# Shaping a minibinder against the ribosomal silencing factor RsfS

RsfS is a bacterial protein that keeps the two ribosomal subunits from joining. The site considered here spans a face of its beta strands, the surrounding loops and an adjoining helical stretch.

Target sequence: MATSKQLKGDNPETRLALISDCLDNEKADDISFYDLHDKSQLADYMVIATGRSTTHVKALAKKLVEKCKSKGIRDIKTEGDTHGDWVLVDVGDVIVHLFRDEVRRFYDMDKLWEECGMDNAPKSLESATAR

Starting binder, 67 residues: MKKSDKVVKELKEVLEELYDYLEENIPDEEEREFLREFVRGLVNIYKDDPELLLSILEKLKKRFEKQ

A model of the two together, with the target as the first chain:
């Protein structure tokens, strides 16, 4: 428990950066970002990332939950299938979908979200946050 | 709001159709189990935005029906 640690800079963009850094450090592939501000009240962003195996997908989710908890984020929800082909981590302002590569490609998950009216965030998180 | 009641009714109908489709048209047991768990997980997470959830489920249903 990190009761003395503050949620300094705890806003949707800070959570997005935390999540992006965690996924990158844990070697997730094909990290995509979607801006939900004018599309949904559930979250401000959605992230989609790929694991190389069901074991990697589960590890990504576990590390993400651990990292978010260490920063004092509460009310983290997870969903997923039994085998780890897909895991979802909901950290409130950001919803993260983690797919095994074959599953993401087979169901064309990126296009699914675009057809629901979600817009890709800028090409690079660094570009979106520059200045 | 009347649209929220209509959307919830449509959600129940689309969900029933999706589950029926999976049972009747996806012979592979592992794929069928994955899709049931995926749909269930989507409902659990997106339930507080039923209009978005409905859109997701309808798009997903179309993908399954075209395969």
């Amino acid at each position: 428990m990190a009761t003395s640690k503050q949620l300094k800079g705890d806003n949707p963009e800070t959570r997005l950066a935390l999540i992006s850094d965690c996924l990158d450090n844990e070697k997730a592939d094909d990290i995509s970002f979607y801006d939900l501000h004018d599309k949904s009240q559930l979250a401000d962003y959605m992230v989609i990332a790929t694991g190389r195996s069901t074991t990697h997908v589960k590890a990504l989710a576990k590390k993400l939950v651990e990292k978010c908890k260490s920063k004092g984020i509460r009310d983290i929800k997870t969903e997923g299938d039994t085998h780890g082909d897909w895991v979802l981590v909901d950290v409130g302002d950001v919803i993260v979908h983690l797919f095994r590569d074959e599953v993401r490609r087979f169901y064309d998950m990126d296009k699914l979200w675009e057809e629901c009216g979600m817009d890709n965030a800028p090409k690079s998180l660094e570009s979106a946050t520059a200045r | 709001m009347k649209k929220s009641d209509k959307v919830v009714k449509e959600l129940k109908e689309v969900l029933e159709e999706l589950y029926d489709y999976l049972e009747e048209n996806i012979p592979d047991e592992e794929e069928r189990e994955f899709l049931r768990e995926f749909v269930r997980g989507l409902v659990n997470i997106y339930k507080d935005d039923p209009e978005l959830l409905l859109s997701i489920l309808e798009k997903l249903k179309k993908r399954f029906e075209k395969q």

All structures here were computed, so every effect on binding is a prediction rather than a measurement.

The binder met the site mainly through its second and third helices. Each step made substitutions in the best binder so far, called the reference, and was compared with it.

## Step 1: arginine in place of Phe34, isoleucine in place of Leu42

This second-helix pair was predicted to be beneficial and became the reference. Phe34 had rested against target Asp81, Asp85, Trp86, Val103 and Tyr107, whereas arginine only grazed Asp85 and Tyr107. Ile42 gained packing on target Leu88. Arginine may suit the acidic surroundings, but neither substitution was tested alone.

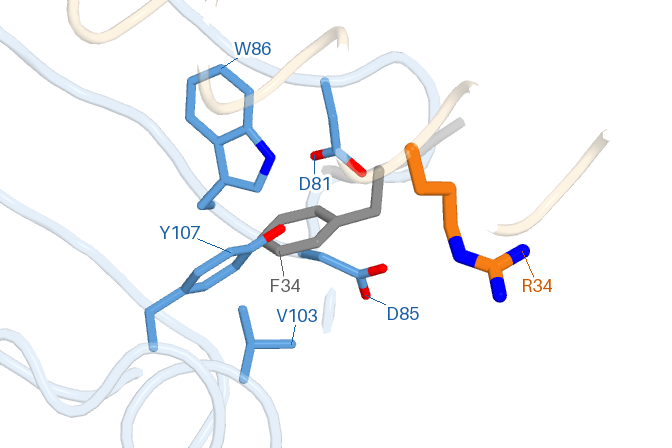
Arginine (orange) in place of Phe34 (gray), with target Asp81, Asp85, Trp86, Val103 and Tyr107 in blue. Only one of the repeated predictions is pictured each time, with dashes for its possible hydrogen bonds; the discussion ignores those that don't recur across predictions.

## Step 2: histidine in place of Leu35 and Lys59, leucine in place of Ile42

The three were predicted to be beneficial together and were carried forward. His35 kept leucine's packing on target Phe106 and Tyr107 and added a hydrogen bond to Tyr107. On the third helix, His59 left target Glu115 and Cys116 and hydrogen-bonded to the backbone of Tyr107 and Asp108. Leu42 still met target Leu88. The histidines probably helped by combining packing with polar bonds.

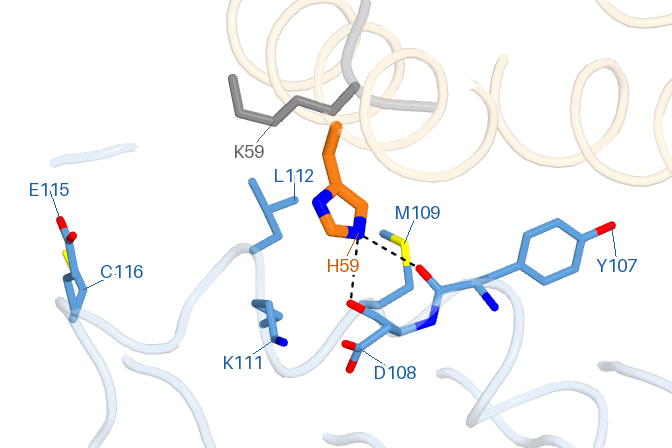
Histidine in place of Lys59, with target Tyr107, Asp108, Lys111, Leu112 and Glu115.

## Step 3: alanine in place of Gly41, valine in place of Leu60

The predicted effect was neutral, so the reference stayed. Alanine's methyl group reached target Glu79 and Trp86, which glycine had hardly met, and Val60 lay against target Tyr107 as leucine had. Packing lost at binder Leu42 and Ile45 may have offset any gain.

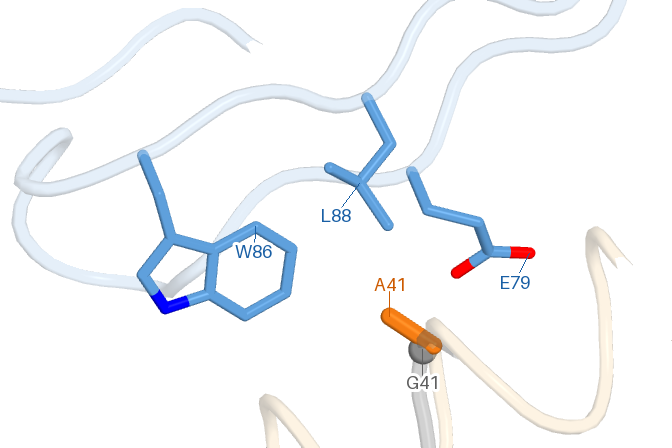
Alanine in place of Gly41, with target Glu79, Trp86 and Leu88.

## Step 4: phenylalanine in place of Leu52 and Leu60, leucine in place of His59

This third-helix set was predicted to be strongly deleterious and was dropped. Phe52 spread beyond target Trp113 to Leu36, Lys39, Ser40 and Met46, and Phe60 added target Met109. However, Leu59 could not make histidine's hydrogen bonds, and binder Arg63 lost its own to the target backbone. Extra packing apparently did not compensate.

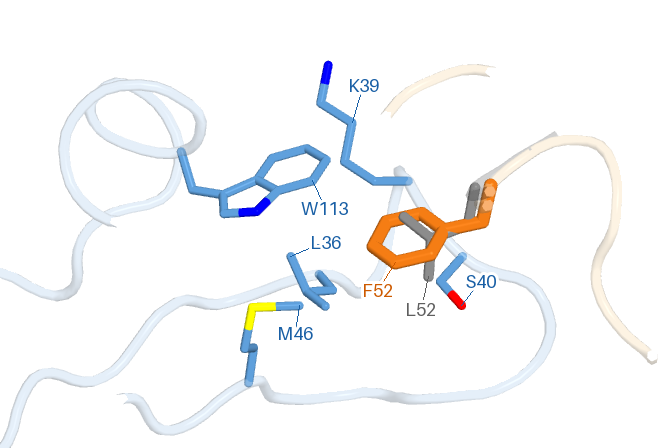
Phenylalanine in place of Leu52, with target Leu36, Lys39, Ser40, Met46 and Trp113.

## Step 5: isoleucine in place of Leu42, tyrosine in place of Phe64

Predicted to be deleterious, this pair was set aside. Ile42 still touched target Leu88, and Tyr64, late in the third helix, still touched target Phe106 and Tyr107. Such similar contacts do not explain the decline.

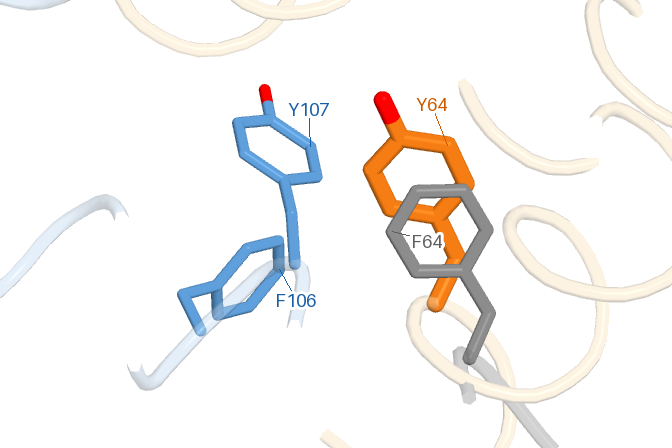
Tyrosine in place of Phe64, with target Phe106 and Tyr107.

## Step 6: arginine in place of Lys12, lysine in place of Arg63

These substitutions were predicted to be neutral and were not kept. Position 12, on the first helix, had no lasting target contact either way. Lys63 exchanged arginine's hydrogen bonds to the backbone of target Arg105 and Phe106 for a salt bridge with Asp108, seemingly an even trade.

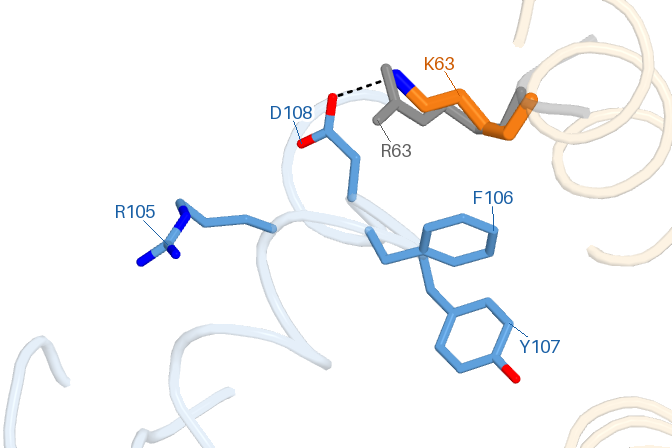
Lysine in place of Arg63, with target Arg105, Phe106, Tyr107 and Asp108.

## Step 7: asparagine in place of Gly41, phenylalanine in place of Tyr46, proline in place of Arg63

The trio was predicted to be strongly deleterious, leaving the reference unchanged. Asn41 gained contact with target Trp86, but Phe46, lacking a hydroxyl, lost the hydrogen bond to target His97 and shifted toward target Leu42 and Trp113. Pro63 gave up arginine's hydrogen bonds and may have distorted its helix.

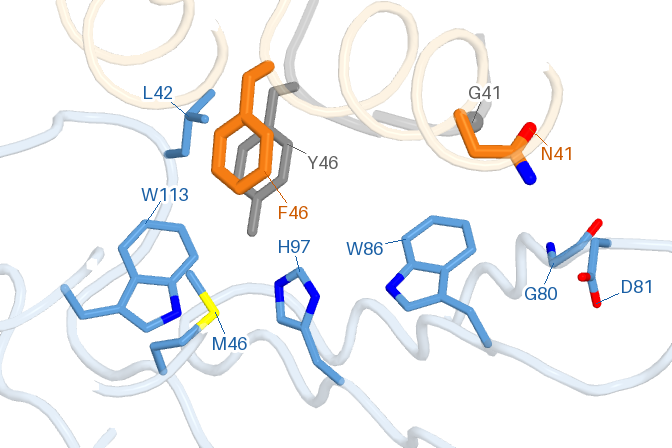
Phenylalanine in place of Tyr46 and asparagine in place of Gly41, with target Leu42, Met46, Trp86, His97 and Trp113.

## Step 8: valine in place of Phe38, glutamate in place of Arg63

This pair was predicted to be highly deleterious and was discarded. From the second helix, Phe38 had bridged target Trp86, Phe99 and Tyr107, while valine reached only Trp86. Glu63 lost the backbone hydrogen bonds and put a negative charge beside target Asp108. Either could have been costly.

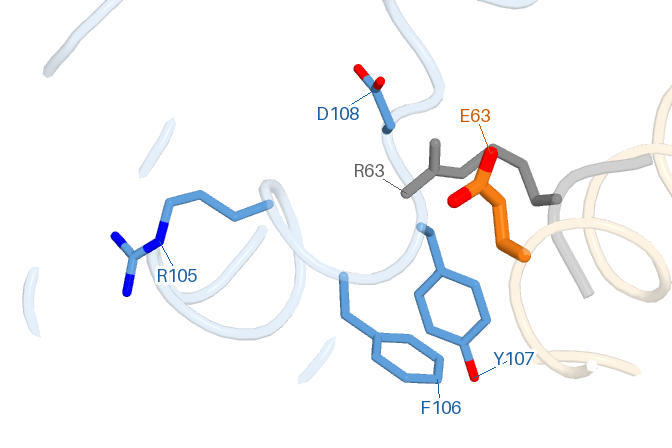
Glutamate in place of Arg63, with target Arg105, Phe106, Tyr107 and Asp108.

## Step 9: isoleucine in place of Phe38, phenylalanine in place of His59

A strongly deleterious effect was predicted, and the reference stood. Ile38 retained target Trp86 and Tyr107 but lost Phe99. Phe59 lay against target Asp108, Met109 and Leu112 without histidine's hydrogen bonds, suggesting that a ring alone was not enough there.

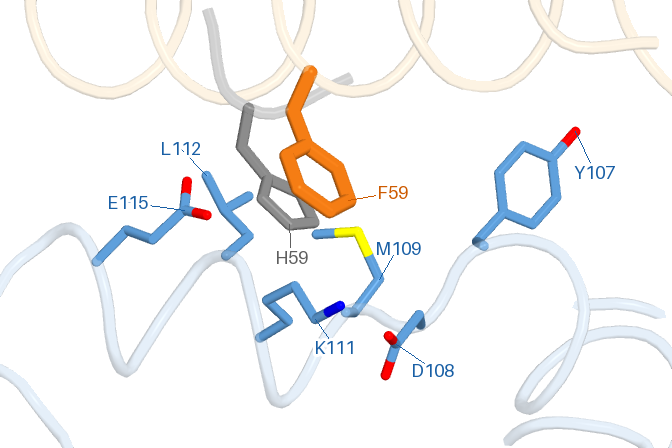
Phenylalanine in place of His59, with target Tyr107, Asp108, Met109, Lys111 and Leu112.

## Step 10: methionine in place of Ile45, threonine in place of Phe64

Together these were predicted to be deleterious, so neither was retained. Met45 spread along the target strands, adding Thr78 and Val89 but losing Ile95, and binder Asn44 lost its hydrogen bond to target Glu79. The small, polar Thr64 kept target Phe106 but not Tyr107. Weaker hydrophobic packing may have contributed.

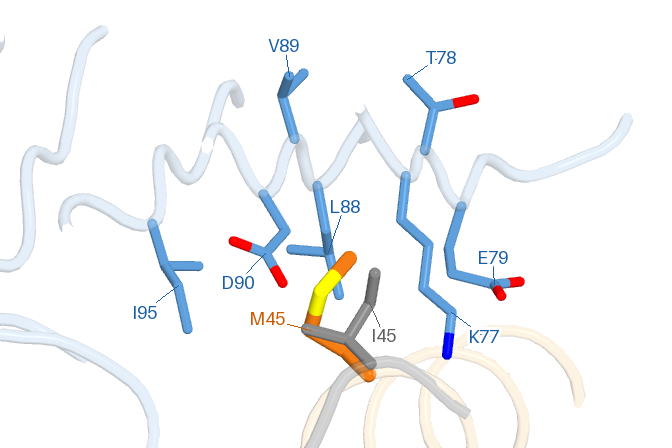
Methionine in place of Ile45, with target Lys77, Thr78, Glu79, Leu88, Val89, Asp90 and Ile95.

## Step 11: lysine in place of Arg63, isoleucine in place of Phe64

The reference held, as this pair was predicted to be neutral. Lys63 again traded backbone hydrogen bonds for a salt bridge with target Asp108. Ile64 covered target Phe106 and Tyr107 as phenylalanine had, so an aromatic ring appeared dispensable there.

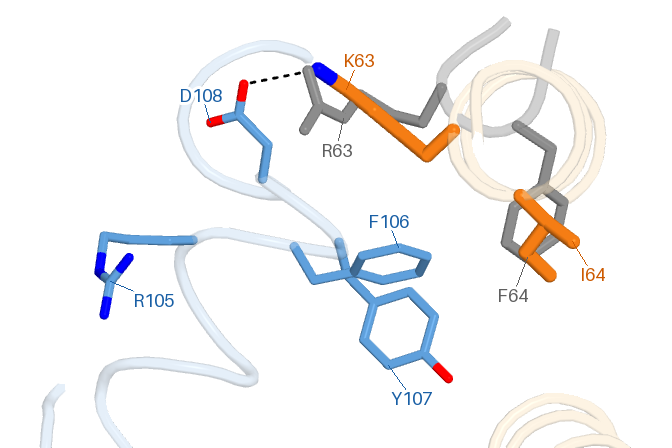
Lysine in place of Arg63 and isoleucine in place of Phe64, with target Arg105, Phe106, Tyr107 and Asp108.

## Step 12: tyrosine in place of Phe38 and Leu60

The two tyrosines were predicted to be strongly deleterious and were rejected. Both kept their predecessors' target partners: Trp86, Phe99 and Tyr107 for position 38, and Tyr107 for position 60. Binder Leu42, Tyr46 and Arg63 each lost contact elsewhere, so added bulk or partly buried hydroxyls may have disturbed the fit.

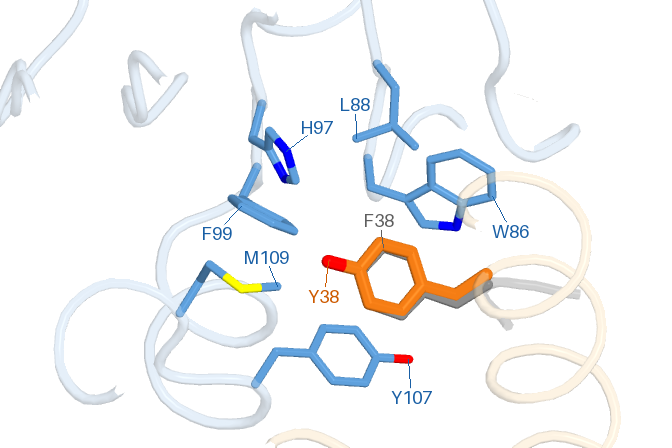
Tyrosine in place of Phe38, with target Trp86, Leu88, His97, Phe99, Tyr107 and Met109.

## Step 13: isoleucine in place of Leu52 and Phe64

The two isoleucines were predicted to be beneficial and entered the reference. Ile52 kept target Trp113 and added Ser40, while binder Ile56 regained Trp113. Ile64 held target Tyr107 but let go of Phe106. Better seating of the third helix is a plausible reason, though neither substitution was isolated.

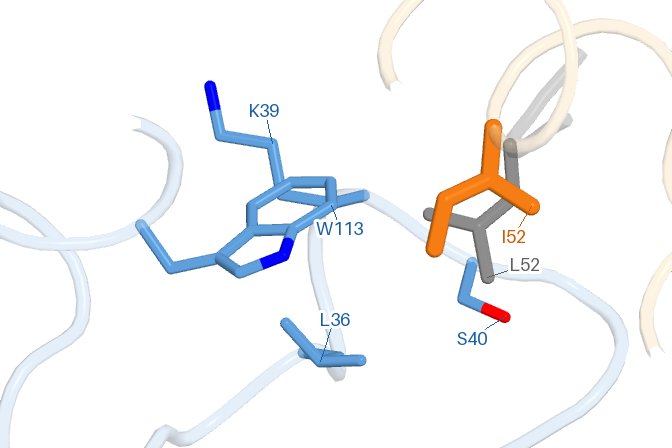
Isoleucine in place of Leu52, with target Leu36, Lys39, Ser40 and Trp113.

## Step 14: isoleucine in place of Leu42, arginine in place of His59, valine in place of Leu60

This combination was predicted to be neutral and was not adopted. Arg59 preserved histidine's backbone hydrogen bonds and added a salt bridge with target Asp108. Ile42 and Val60 kept target Leu88 and Tyr107, respectively. Position 59 thus seemed to accept another hydrogen-bond donor.

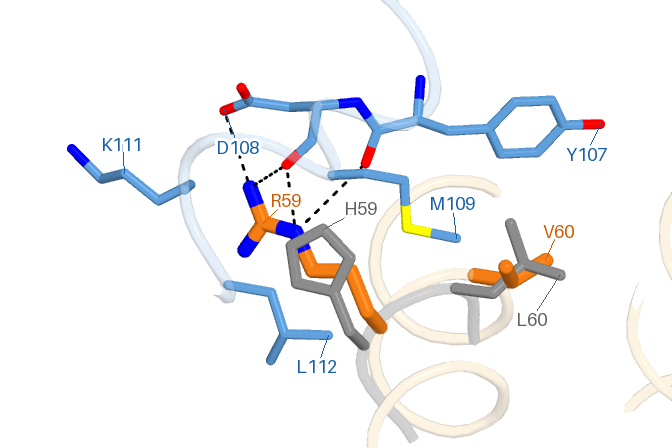
Arginine in place of His59 and valine in place of Leu60, with target Tyr107, Asp108, Met109, Lys111 and Leu112.

## Step 15: proline in place of Ile56, phenylalanine in place of His59

These were predicted to be highly deleterious and went no further. Pro56 kept target Leu112 and Trp113 but lost Met109, and probably strained the third helix. Phe59 again made no hydrogen bonds to the target backbone.

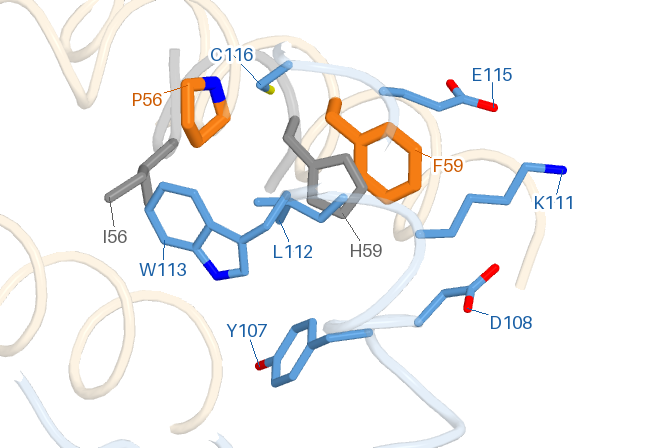
Phenylalanine in place of His59 and proline in place of Ile56, with target Tyr107, Asp108, Lys111, Leu112 and Trp113.

## Step 16: leucine in place of Tyr46, glutamate in place of Gln67

The pair was predicted to be deleterious, and the reference remained. Tyr46 had packed against target Met46, Ile95 and His97 and hydrogen-bonded to His97, whereas leucine merely brushed Ile95. At the binder's tip, Glu67 kept glutamine's contact with target Phe106, making position 46 the likelier cause.

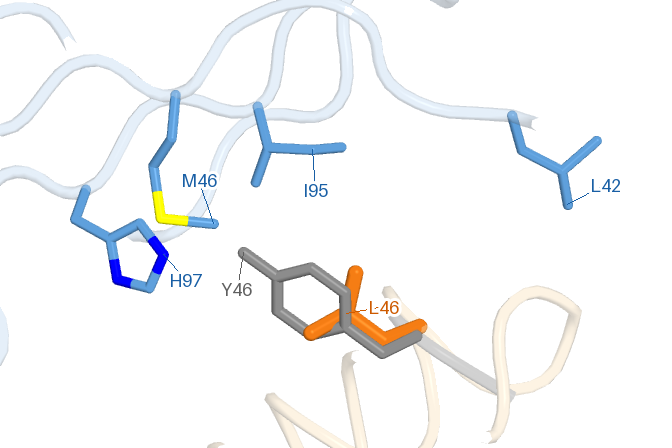
Leucine in place of Tyr46, with target Leu42, Met46, Ile95 and His97.

## The resulting binder

The best design came from step 13 and differed from the start at Arg34, His35, Ile52, His59 and Ile64. It was predicted to be far better than the start, with a confidently modelled interface.

Final sequence: MKKSDKVVKELKEVLEELYDYLEENIPDEEERERHREFVRGLVNIYKDDPEILLSILEHLKKRIEKQ

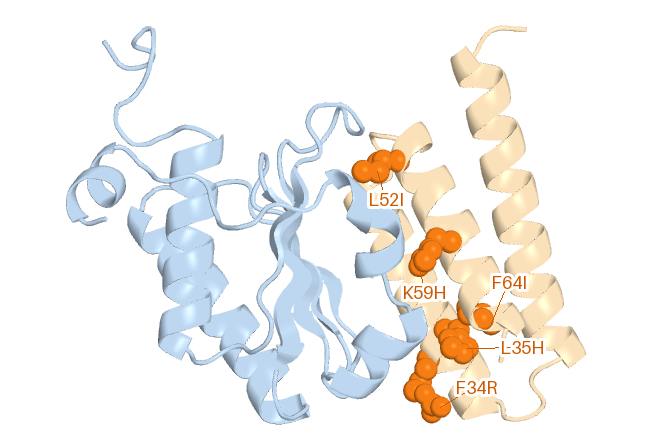
The final complex, with the target pale blue, the binder pale orange and side chains that differ from the start as orange spheres.

## What RsfS wants from a binder

On the second helix, the predictions favored phenylalanine at 38 among the target's aromatic rings, leucine or isoleucine at 42, and isoleucine at 45 over the strands. They also favored tyrosine at 46 and histidine at 35, hydrogen-bonding to target His97 and Tyr107, respectively.

On the third helix, they favored aliphatic side chains at 52 and 56 against target Trp113, and at 60 and 64 against Tyr107. Near target Asp108, they preferred histidine or arginine at 59 and arginine or lysine at 63.

Designs fared worse with helix prolines, nonpolar residues at 59, glutamate at 63, aromatics at 60, or any tested replacement of Phe38 or Tyr46. Since substitutions always came in groups, each of these preferences remains an inference.